The target is an acyl-CoA transferase from Gammaproteobacteria, or possibly one domain of it: MVLLLVPFSAVVFAQTDDPLLSENANGYVARILSDSPDEVANALERVEKLYTEGKLPQGANPIAIILHGPEVEIFFKDNYDEYKRIVDLAARLSAFGLVDVRVCETQSGIMGRSRTSIHSFIGTVPFGPTAVKRLLDQQNYVYF

The starting design is a 63-residue minibinder: MKEEIARILSSDYDFNPDWLEDIIKNINSPEVKDPLIRDAEEFLEEYPDDEDYRRLLRILRAL

This is the structural model for those sequences.
């Protein structure tokens, strides 16, 4: 009677890929959860760094940045002097086709502002949370 | 009515609940109501059978 035990197959993990560099997603959306201008600046700076390091895929969709809390005020024209560094960075990255920055019309309306109060290079969406959900659930975007 | 708006808007996303409270406080303002109507209309173009958004749109239009 001979008993031969076949050992378990060894599985080698090779899953250290950067999700942003993955070719499986159609695009990326920044996760902005707070009303902090720093969170917005960090998202933009991350895109700039990846671009200068050559890590953004050619032909990739712009990184979506959808603001839906009080931080939308960053992109009101009247606030430019306060947020000049963030606004100038967003404008530069948008002009290169690297980011698509949009503000929520509902939140802007709560703040008494309309589209004419927002810089012309910034897009709008009717309701930010729905816009993010559509990117994630229907357009195969992943969080950035 | 406002409670139903809040329930529908909060069911599908993750954000600060204080922002939802501000939306509800200002729901009768056209600058808040009109974008939300457009949002619901655009959603229903893609998902016409969604009962929550049909109800949301009906409530918002009656305000």
């Amino acid at each position: 009677m001979v008993l031969l035990l076949v050992p378990f197959s060894a599985v080698v993990f090779a899953q250290t890929d950067d999700p942003l560099l993955s070719e499986n997603a159609n695009g990326y959306v920044a996760r902005i959860l707070s009303d902090s201008p720093d969170e917005v600046a960090n998202a933009l700076e991350r895109v700039e760094k990846l671009y200068t390091e050559g890590k953004l895929p050619q032909g990739a969709n712009p990184i979506a940045i959808i603001l839906h809390g009080p931080e939308v005020e960053i992109f009101f024209k009247d606030n430019y002097d306060e947020y000049k560094r963030i606004v100038d960075l967003a404008a530069r990255l948008s002009a290169f086709g690297l980011v698509d920055v949009r503000v929520c019309e509902t939140q802007s309306g709560i703040m008494g502002r309309s589209r004419t109060s927002i810089h012309s290079f910034i897009g709008t969406v009717p309701f930010g949370p729905t816009a993010v959900k559509r990117l994630l659930d229907q357009q195969n975007y992943v969080y950035f | 009515m406002k409670e139903e708006i809040a329930r529908i808007l909060s069911s599908d996303y993750d954000f600060n609940p204080d922002w939802l409270e501000d939306i509800i406080k200002n729901i009768n303002s056209p600058e808040v109501k009109d974008p939300l109507i457009r949002d619901a209309e655009e959603f229903l173009e893609e998902y016409p059978d969604d009962e929550d958004y049909r109800r949301l749109l009906r409530i918002l239009r009656a305000l």

The site includes two helical stretches of the target, one carrying Glu105, Thr106, Gly109 and Ile110, the other Pro129, Thr130 and Arg134. Loops contribute His68, Pro126 and Phe127. At the start, the binder's Leu9, Ile23 and Leu36 gather around the ring of Phe127, while its Arg38 and Glu46 form salt bridges with the target's Glu105 and Arg134. Every structure and binding outcome described here is computed rather than measured.

Each mutant is built on the best design so far, called the working design.

## Mutant 1: position 31

The predicted effect on affinity of changing glutamate 31 to methionine is beneficial. In the binder's third helix, Glu31 rests only against the target's Gly109. Methionine keeps that contact and extends along the adjoining target loop of Gly112, Arg113 and Ser114. A long, flexible, uncharged side chain probably lies against this surface more comfortably than a carboxylate, which prefers water.

Elsewhere, the binder's Asp12 gains a hydrogen bond to the target's Thr130, and binder Tyr13 meets target Lys133 and Leu136. This mutant becomes the working design.

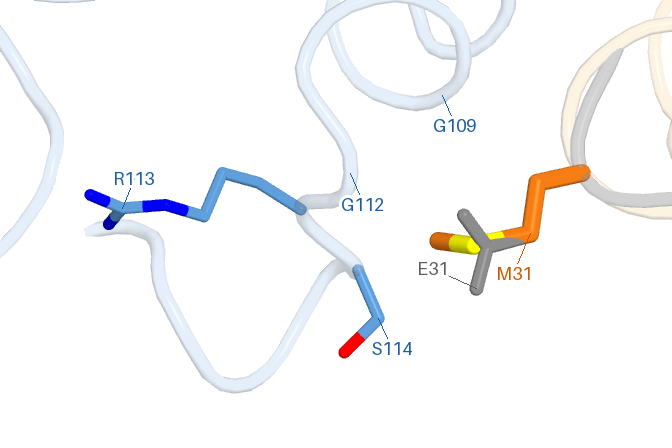
Glutamate 31 to methionine, with the old side chain in gray, the new one in orange, and target residues Gly109, Gly112, Arg113 and Ser114 in blue. The close-ups each come from a single predicted structure, whose polar contacts are dashed; only those that persist from model to model count as bonds in the text.

## Mutant 2: position 38

With arginine 38 changed to glutamate, the binder is expected to associate with the target about as readily as the working design. The mutation replaces a salt bridge from the third helix to the target's Glu105 with two negative charges close together, while the new side chain touches target Pro126. That sounds costly, so the tolerance suggests that this charge pairing contributes little, perhaps because water screens it. The working design keeps Arg38.

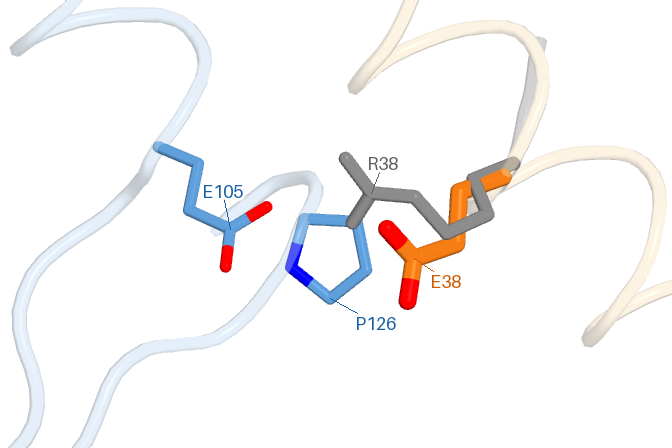
Arginine 38 to glutamate, beside the target's Glu105 and Pro126.

## Mutant 3: positions 9 and 16

Change leucine 9 to lysine and asparagine 16 to leucine, and binding is predicted to be severely compromised. Leu9, in the binder's first helix, sits against the target's Phe127, whereas lysine finds no lasting partner. Loop residue Asn16 only grazes the target's Leu33, and leucine there makes no stable contact.

Trading a hydrophobic neighbor of Phe127 for a charge is the likelier cause, although the two mutations are not tested separately. Neither is kept.

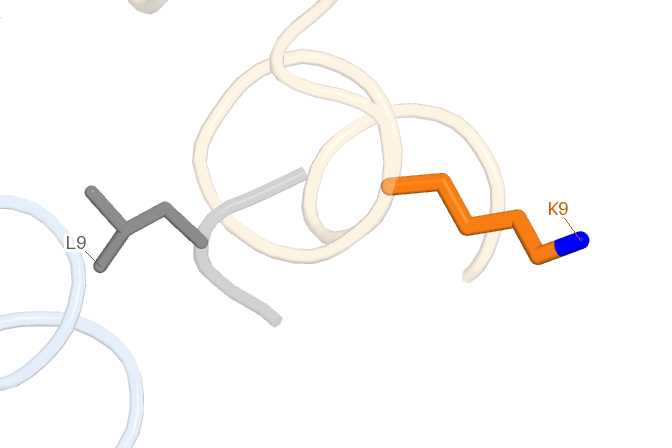
Leucine 9 to lysine, with the old binder laid onto the new pose and no target residue near enough to draw.

## Mutant 4: position 31

Mutating methionine 31 to valine yields a binder modelled to grip the target far less firmly than the working design. Valine still touches the target's Gly109 but falls short of Gly112, Arg113 and Ser114. The binder's Pro35 and Leu36 also lose contact with target Thr106.

Being nonpolar is apparently not enough here, and reach seems to matter too. Valine also branches next to the backbone, which suits a helix less well. Met31 stays.

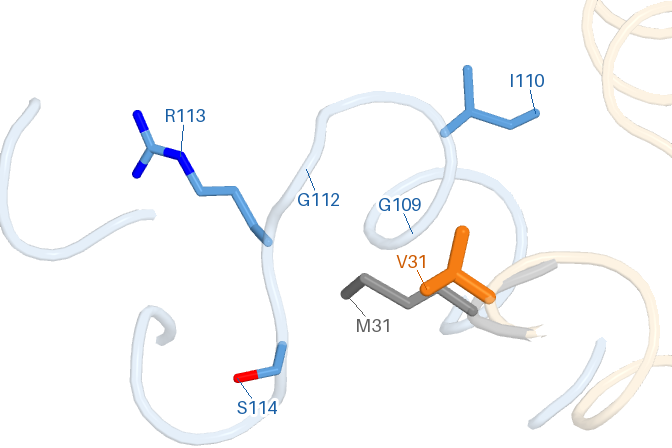
Methionine 31 to valine, with the target's Gly109, Ile110, Gly112, Arg113 and Ser114.

## Mutant 5: positions 35 and 39

This mutant changes proline 35 to lysine and aspartate 39 to serine, and it is predicted to be a weaker binder than the working design. Both positions lie in the third helix. Lys35 adds a salt bridge to the target's Glu105 but gives up proline's contact with target Pro126. Ser39 preserves the hydrogen bond to target Thr130 but no longer reaches Phe127.

The binder also shifts on the target, rearranging contacts well away from the mutations. The new salt bridge may be poor compensation for the lost packing, though neither mutation can be blamed alone. Both are dropped.

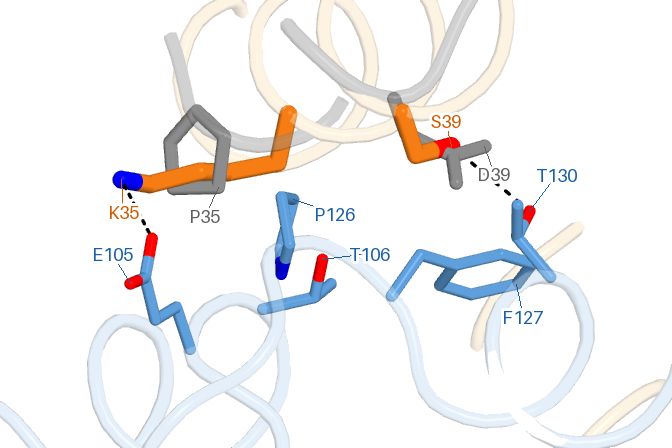
Proline 35 to lysine and aspartate 39 to serine, with the target's Glu105, Thr106, Pro126, Phe127 and Thr130.

## Mutant 6: positions 13 and 36

The binder with tyrosine 13 changed to arginine and leucine 36 to phenylalanine underperforms the working design in predicted binding. From a binder loop, Tyr13 lies against the target's Lys133, Leu136 and Asp137, hydrogen bonding to the last. Arginine retains Leu136 and forms a salt bridge with Asp137, but loses Lys133.

In the third helix, Phe36 keeps leucine's contact with target Phe127 and loses the one with Thr106. The rigid ring may fit less neatly, or arginine may be unwelcome near a lysine, and this pair cannot tell us which. The working design is unchanged.

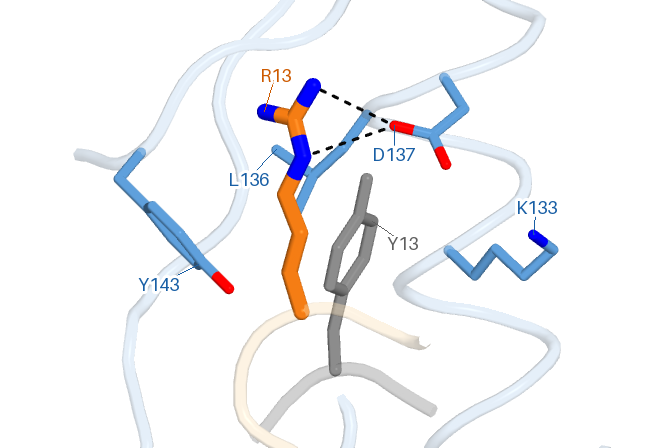
Tyrosine 13 to arginine, near the target's Lys133, Leu136, Asp137 and Tyr143.

## Mutant 7: position 42

Little or no effect on affinity is expected from changing glutamate 42 to aspartate. Shortening this third-helix side chain replaces a salt bridge to the target's Arg134 with a backbone hydrogen bond to the same residue. Among other small adjustments, binder Asp12 loses its hydrogen bond to target Thr130. Neither lost interaction appears essential, but with no gain, Glu42 stays.

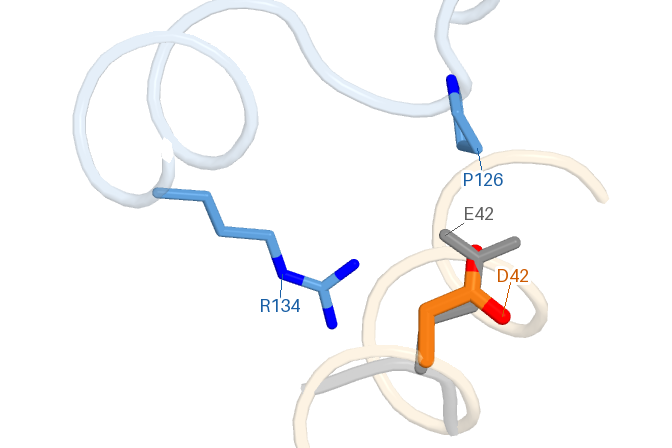
Glutamate 42 to aspartate, with the target's Pro126 and Arg134.

## Mutant 8: positions 14 and 38

With aspartate 14 changed to leucine and arginine 38 to isoleucine, the binder is predicted to associate far less readily than the working design. Loop residue Asp14 forms a salt bridge with the target's Arg31, hydrogen bonds to its Tyr143 and touches its Leu33. Binder Arg38 pairs with target Glu105.

The mutant cannot be placed reliably on the target, so its contacts are unknown. Since position 38 tolerates glutamate, suspicion falls on the loss of Asp14's polar interactions, although isoleucine could cause trouble of its own in the helix. Both mutations are discarded.

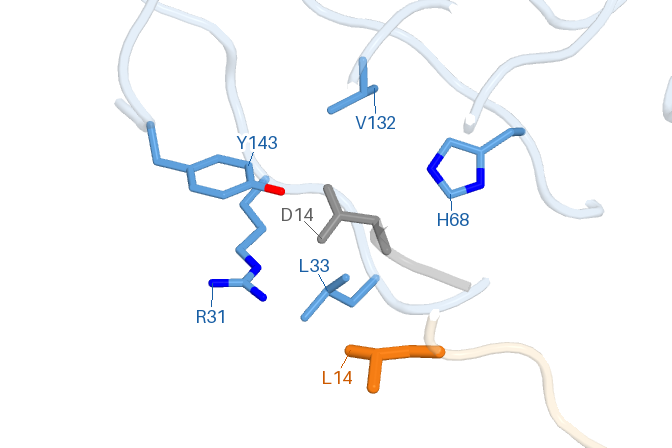
Aspartate 14 to leucine, with the mutant laid onto the earlier design's pose near the target's Arg31, Leu33 and Tyr143.

## Mutant 9: positions 19 and 22

Change tryptophan 19 to phenylalanine and aspartate 22 to alanine, and binding is predicted to improve. Both sit in the second helix. Trp19 lies along the target's His68, Gly69 and Pro70. The smaller phenylalanine keeps His68 and settles among target Thr106, Gln107, Ile110, Phe127 and Pro129, suggesting that it fits a largely nonpolar hollow that tryptophan does not occupy.

Ala22 touches the target's Ile110 as aspartate does, but without holding a charge against a hydrophobic side chain. Either mutation or both could account for the gain, which survives a few lost contacts elsewhere. Both enter the working design.

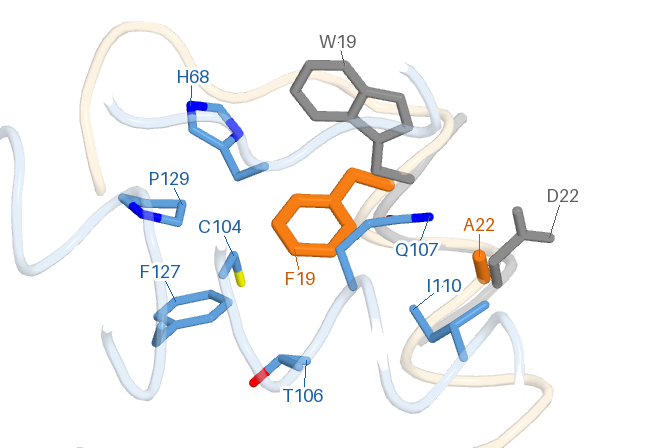
Tryptophan 19 to phenylalanine and aspartate 22 to alanine, among the target's His68, Thr106, Gln107, Ile110, Phe127 and Pro129.

## Mutant 10: position 12

Mutating aspartate 12 to glutamate yields a binder modelled to hold the target about as firmly as the working design. At this first-helix position, either acid only brushes the target's Lys133. The extra carbon preserves the charge and creates no new interaction, which probably explains the indifference. Asp12 is retained.

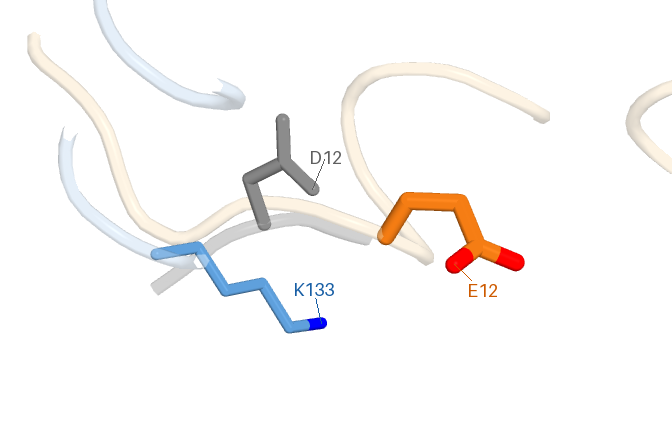
Aspartate 12 to glutamate near the target's Lys133, with the old binder laid onto the new pose.

## Mutant 11: position 36

This mutant changes leucine 36 to arginine, and it is predicted to be a much weaker binder than the working design. Leu36 nestles against the target's Thr106 and Phe127. With arginine, no dependable bound arrangement emerges, leaving no new contacts to inspect.

A reasonable inference is that a long, charged side chain cannot shed its water to enter this nonpolar space. Together with the phenylalanine in mutant 6, this hints that both leucine's shape and its hydrophobicity matter. Leu36 stays.

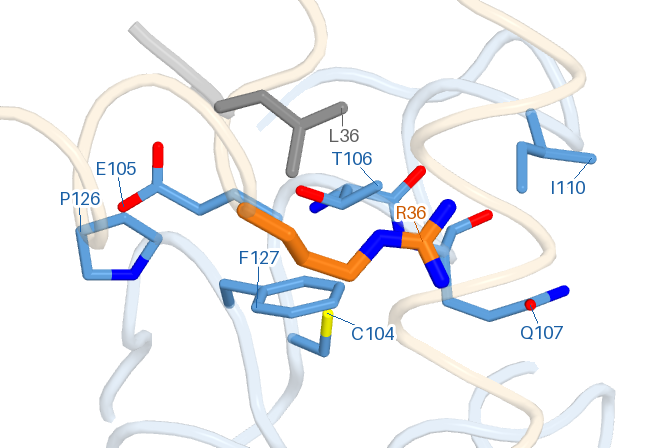
Leucine 36 to arginine, with the mutant laid onto the earlier design's pose near the target's Glu105, Thr106, Ile110, Pro126 and Phe127.

## Mutant 12: positions 15 and 53

The binder with phenylalanine 15 changed to leucine and tyrosine 53 to histidine is predicted to outbind the working design. Loop residue Leu15 touches the target's Phe127 and Pro129, just as phenylalanine does. In the fourth helix, Tyr53 skims target Thr130, while histidine has no persistent contact. Binder Tyr13 also loses touch with target Lys133.

These contacts do not explain the gain, and neither mutation can take the credit alone. Both are carried forward.

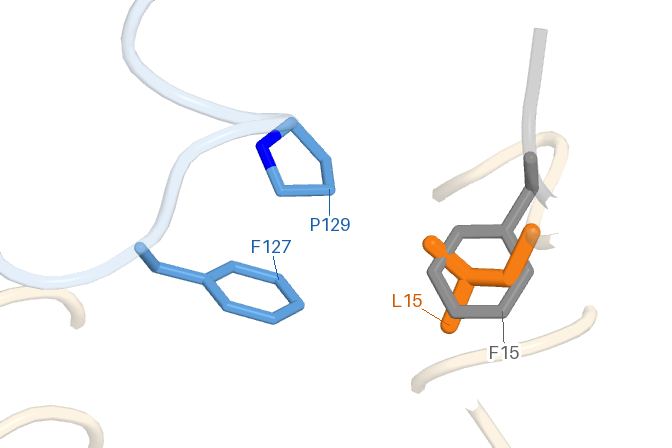
Phenylalanine 15 to leucine, beside the target's Phe127 and Pro129.

## Mutant 13: positions 9 and 23

The computed effect on affinity of changing leucine 9 to methionine and isoleucine 23 to alanine is strongly detrimental. Met9 maintains contact with the target's Phe127. In the second helix, however, Ile23 presses against target Thr106 and Phe127, while alanine loses Phe127 and only just reaches Thr106 and Ile110.

A gap left by the small alanine is the most plausible explanation, though methionine may contribute. Neither mutation is kept.

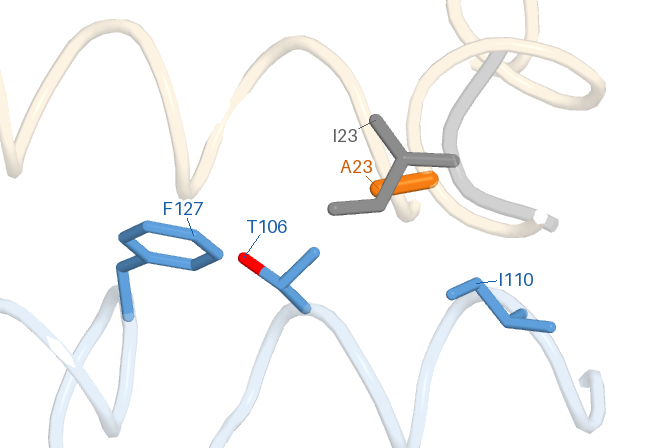
Isoleucine 23 to alanine, with the target's Thr106, Ile110 and Phe127.

## Mutant 14: position 26

With asparagine 26 changed to glycine, the binder is expected to associate about as readily as the working design. Asn26, in the second helix, makes only glancing contact with the target's Ile110, and glycine makes none that lasts. The side chain seems too peripheral to be missed. The working design keeps Asn26.

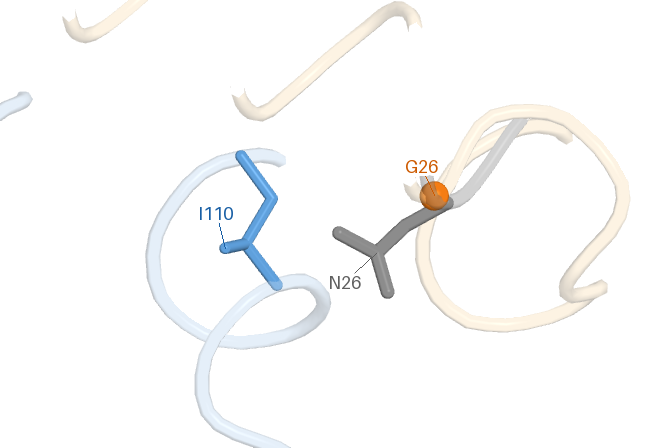
Asparagine 26 to glycine, near the target's Ile110.

## Mutant 15: positions 19 and 39

Change phenylalanine 19 to leucine and aspartate 39 to glutamate, and predicted binding suffers badly. Leu19 loses the target's Thr106 and merely grazes His68, Gln107, Ile110, Phe127 and Pro129, where phenylalanine fits closely. Glu39 keeps aspartate's contacts with target Phe127 and Thr130 and adds a salt bridge to Arg134.

The looser fit at position 19 is the likelier culprit, although it is not isolated. That would make phenylalanine a happy medium between bulky tryptophan and smaller leucine. Both mutations are dropped.

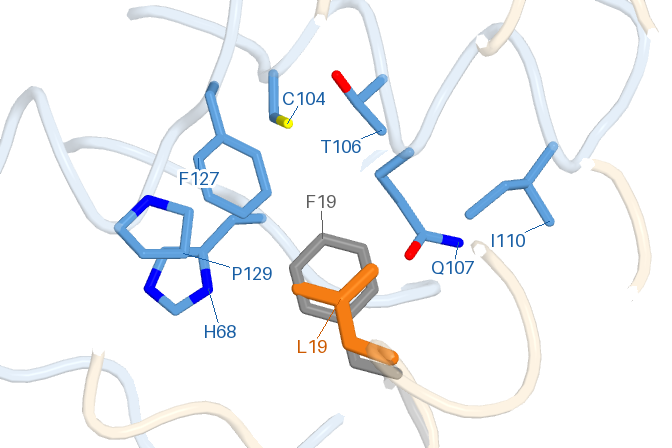
Phenylalanine 19 to leucine, among the target's His68, Thr106, Gln107, Ile110, Phe127 and Pro129.

## Mutant 16: position 46

Mutating glutamate 46 to tyrosine yields a binder predicted to grip the target about as firmly as the working design. From the third helix, Glu46 forms a salt bridge with the target's Arg134. Tyrosine instead hydrogen bonds to that arginine and lies against both it and target Gln138. The exchange appears roughly even, and Glu46 stays.

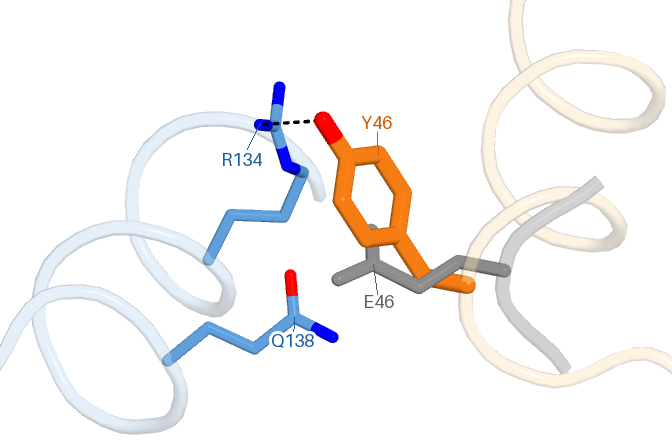
Glutamate 46 to tyrosine, with the target's Arg134 and Gln138.

## The resulting design

The best design is mutant 12, predicted to bind far better than the start. It accumulates five mutations: phenylalanine 15 to leucine, tryptophan 19 to phenylalanine, aspartate 22 to alanine, glutamate 31 to methionine and tyrosine 53 to histidine. Its interface is modelled with confidence.

Its sequence is: MKEEIARILSSDYDLNPDFLEAIIKNINSPMVKDPLIRDAEEFLEEYPDDEDHRRLLRILRAL

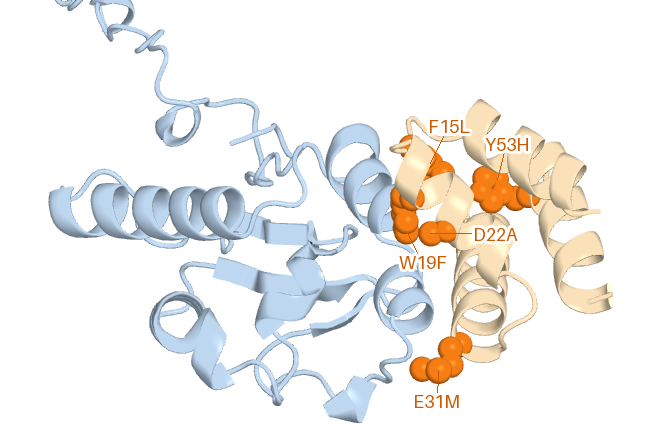
The whole final complex, with the target in pale blue, the binder in pale orange, and side chains that differ from the start as orange spheres.

## What this target wants

The predictions favor a closely fitted hydrophobic cluster around the target's Phe127, extending to Thr106, Ile110 and Pro129. The binder supplies it with Leu9, Leu15, Phe19, Ile23 and Leu36, with a small, neutral Ala22 beside Ile110. They also favor a long, uncharged side chain such as methionine at binder position 31, reaching the target loop from Gly112 to Ser114. The evidence is cleanest for positions 31 and 36, which are each mutated alone.

The changes to avoid appear to be putting a charge into that cluster, shrinking its side chains until they lose contact, and shortening position 31. The binder's Tyr13, Asp14, Pro35 and Asp39 are also worth keeping, although each is tested only in a pair. Binder positions 12, 26, 38, 42 and 46 each tolerate a substitution, and no mutant that adds a salt bridge improves predicted binding. On this surface, the predictions favor snug packing over extra charge pairs.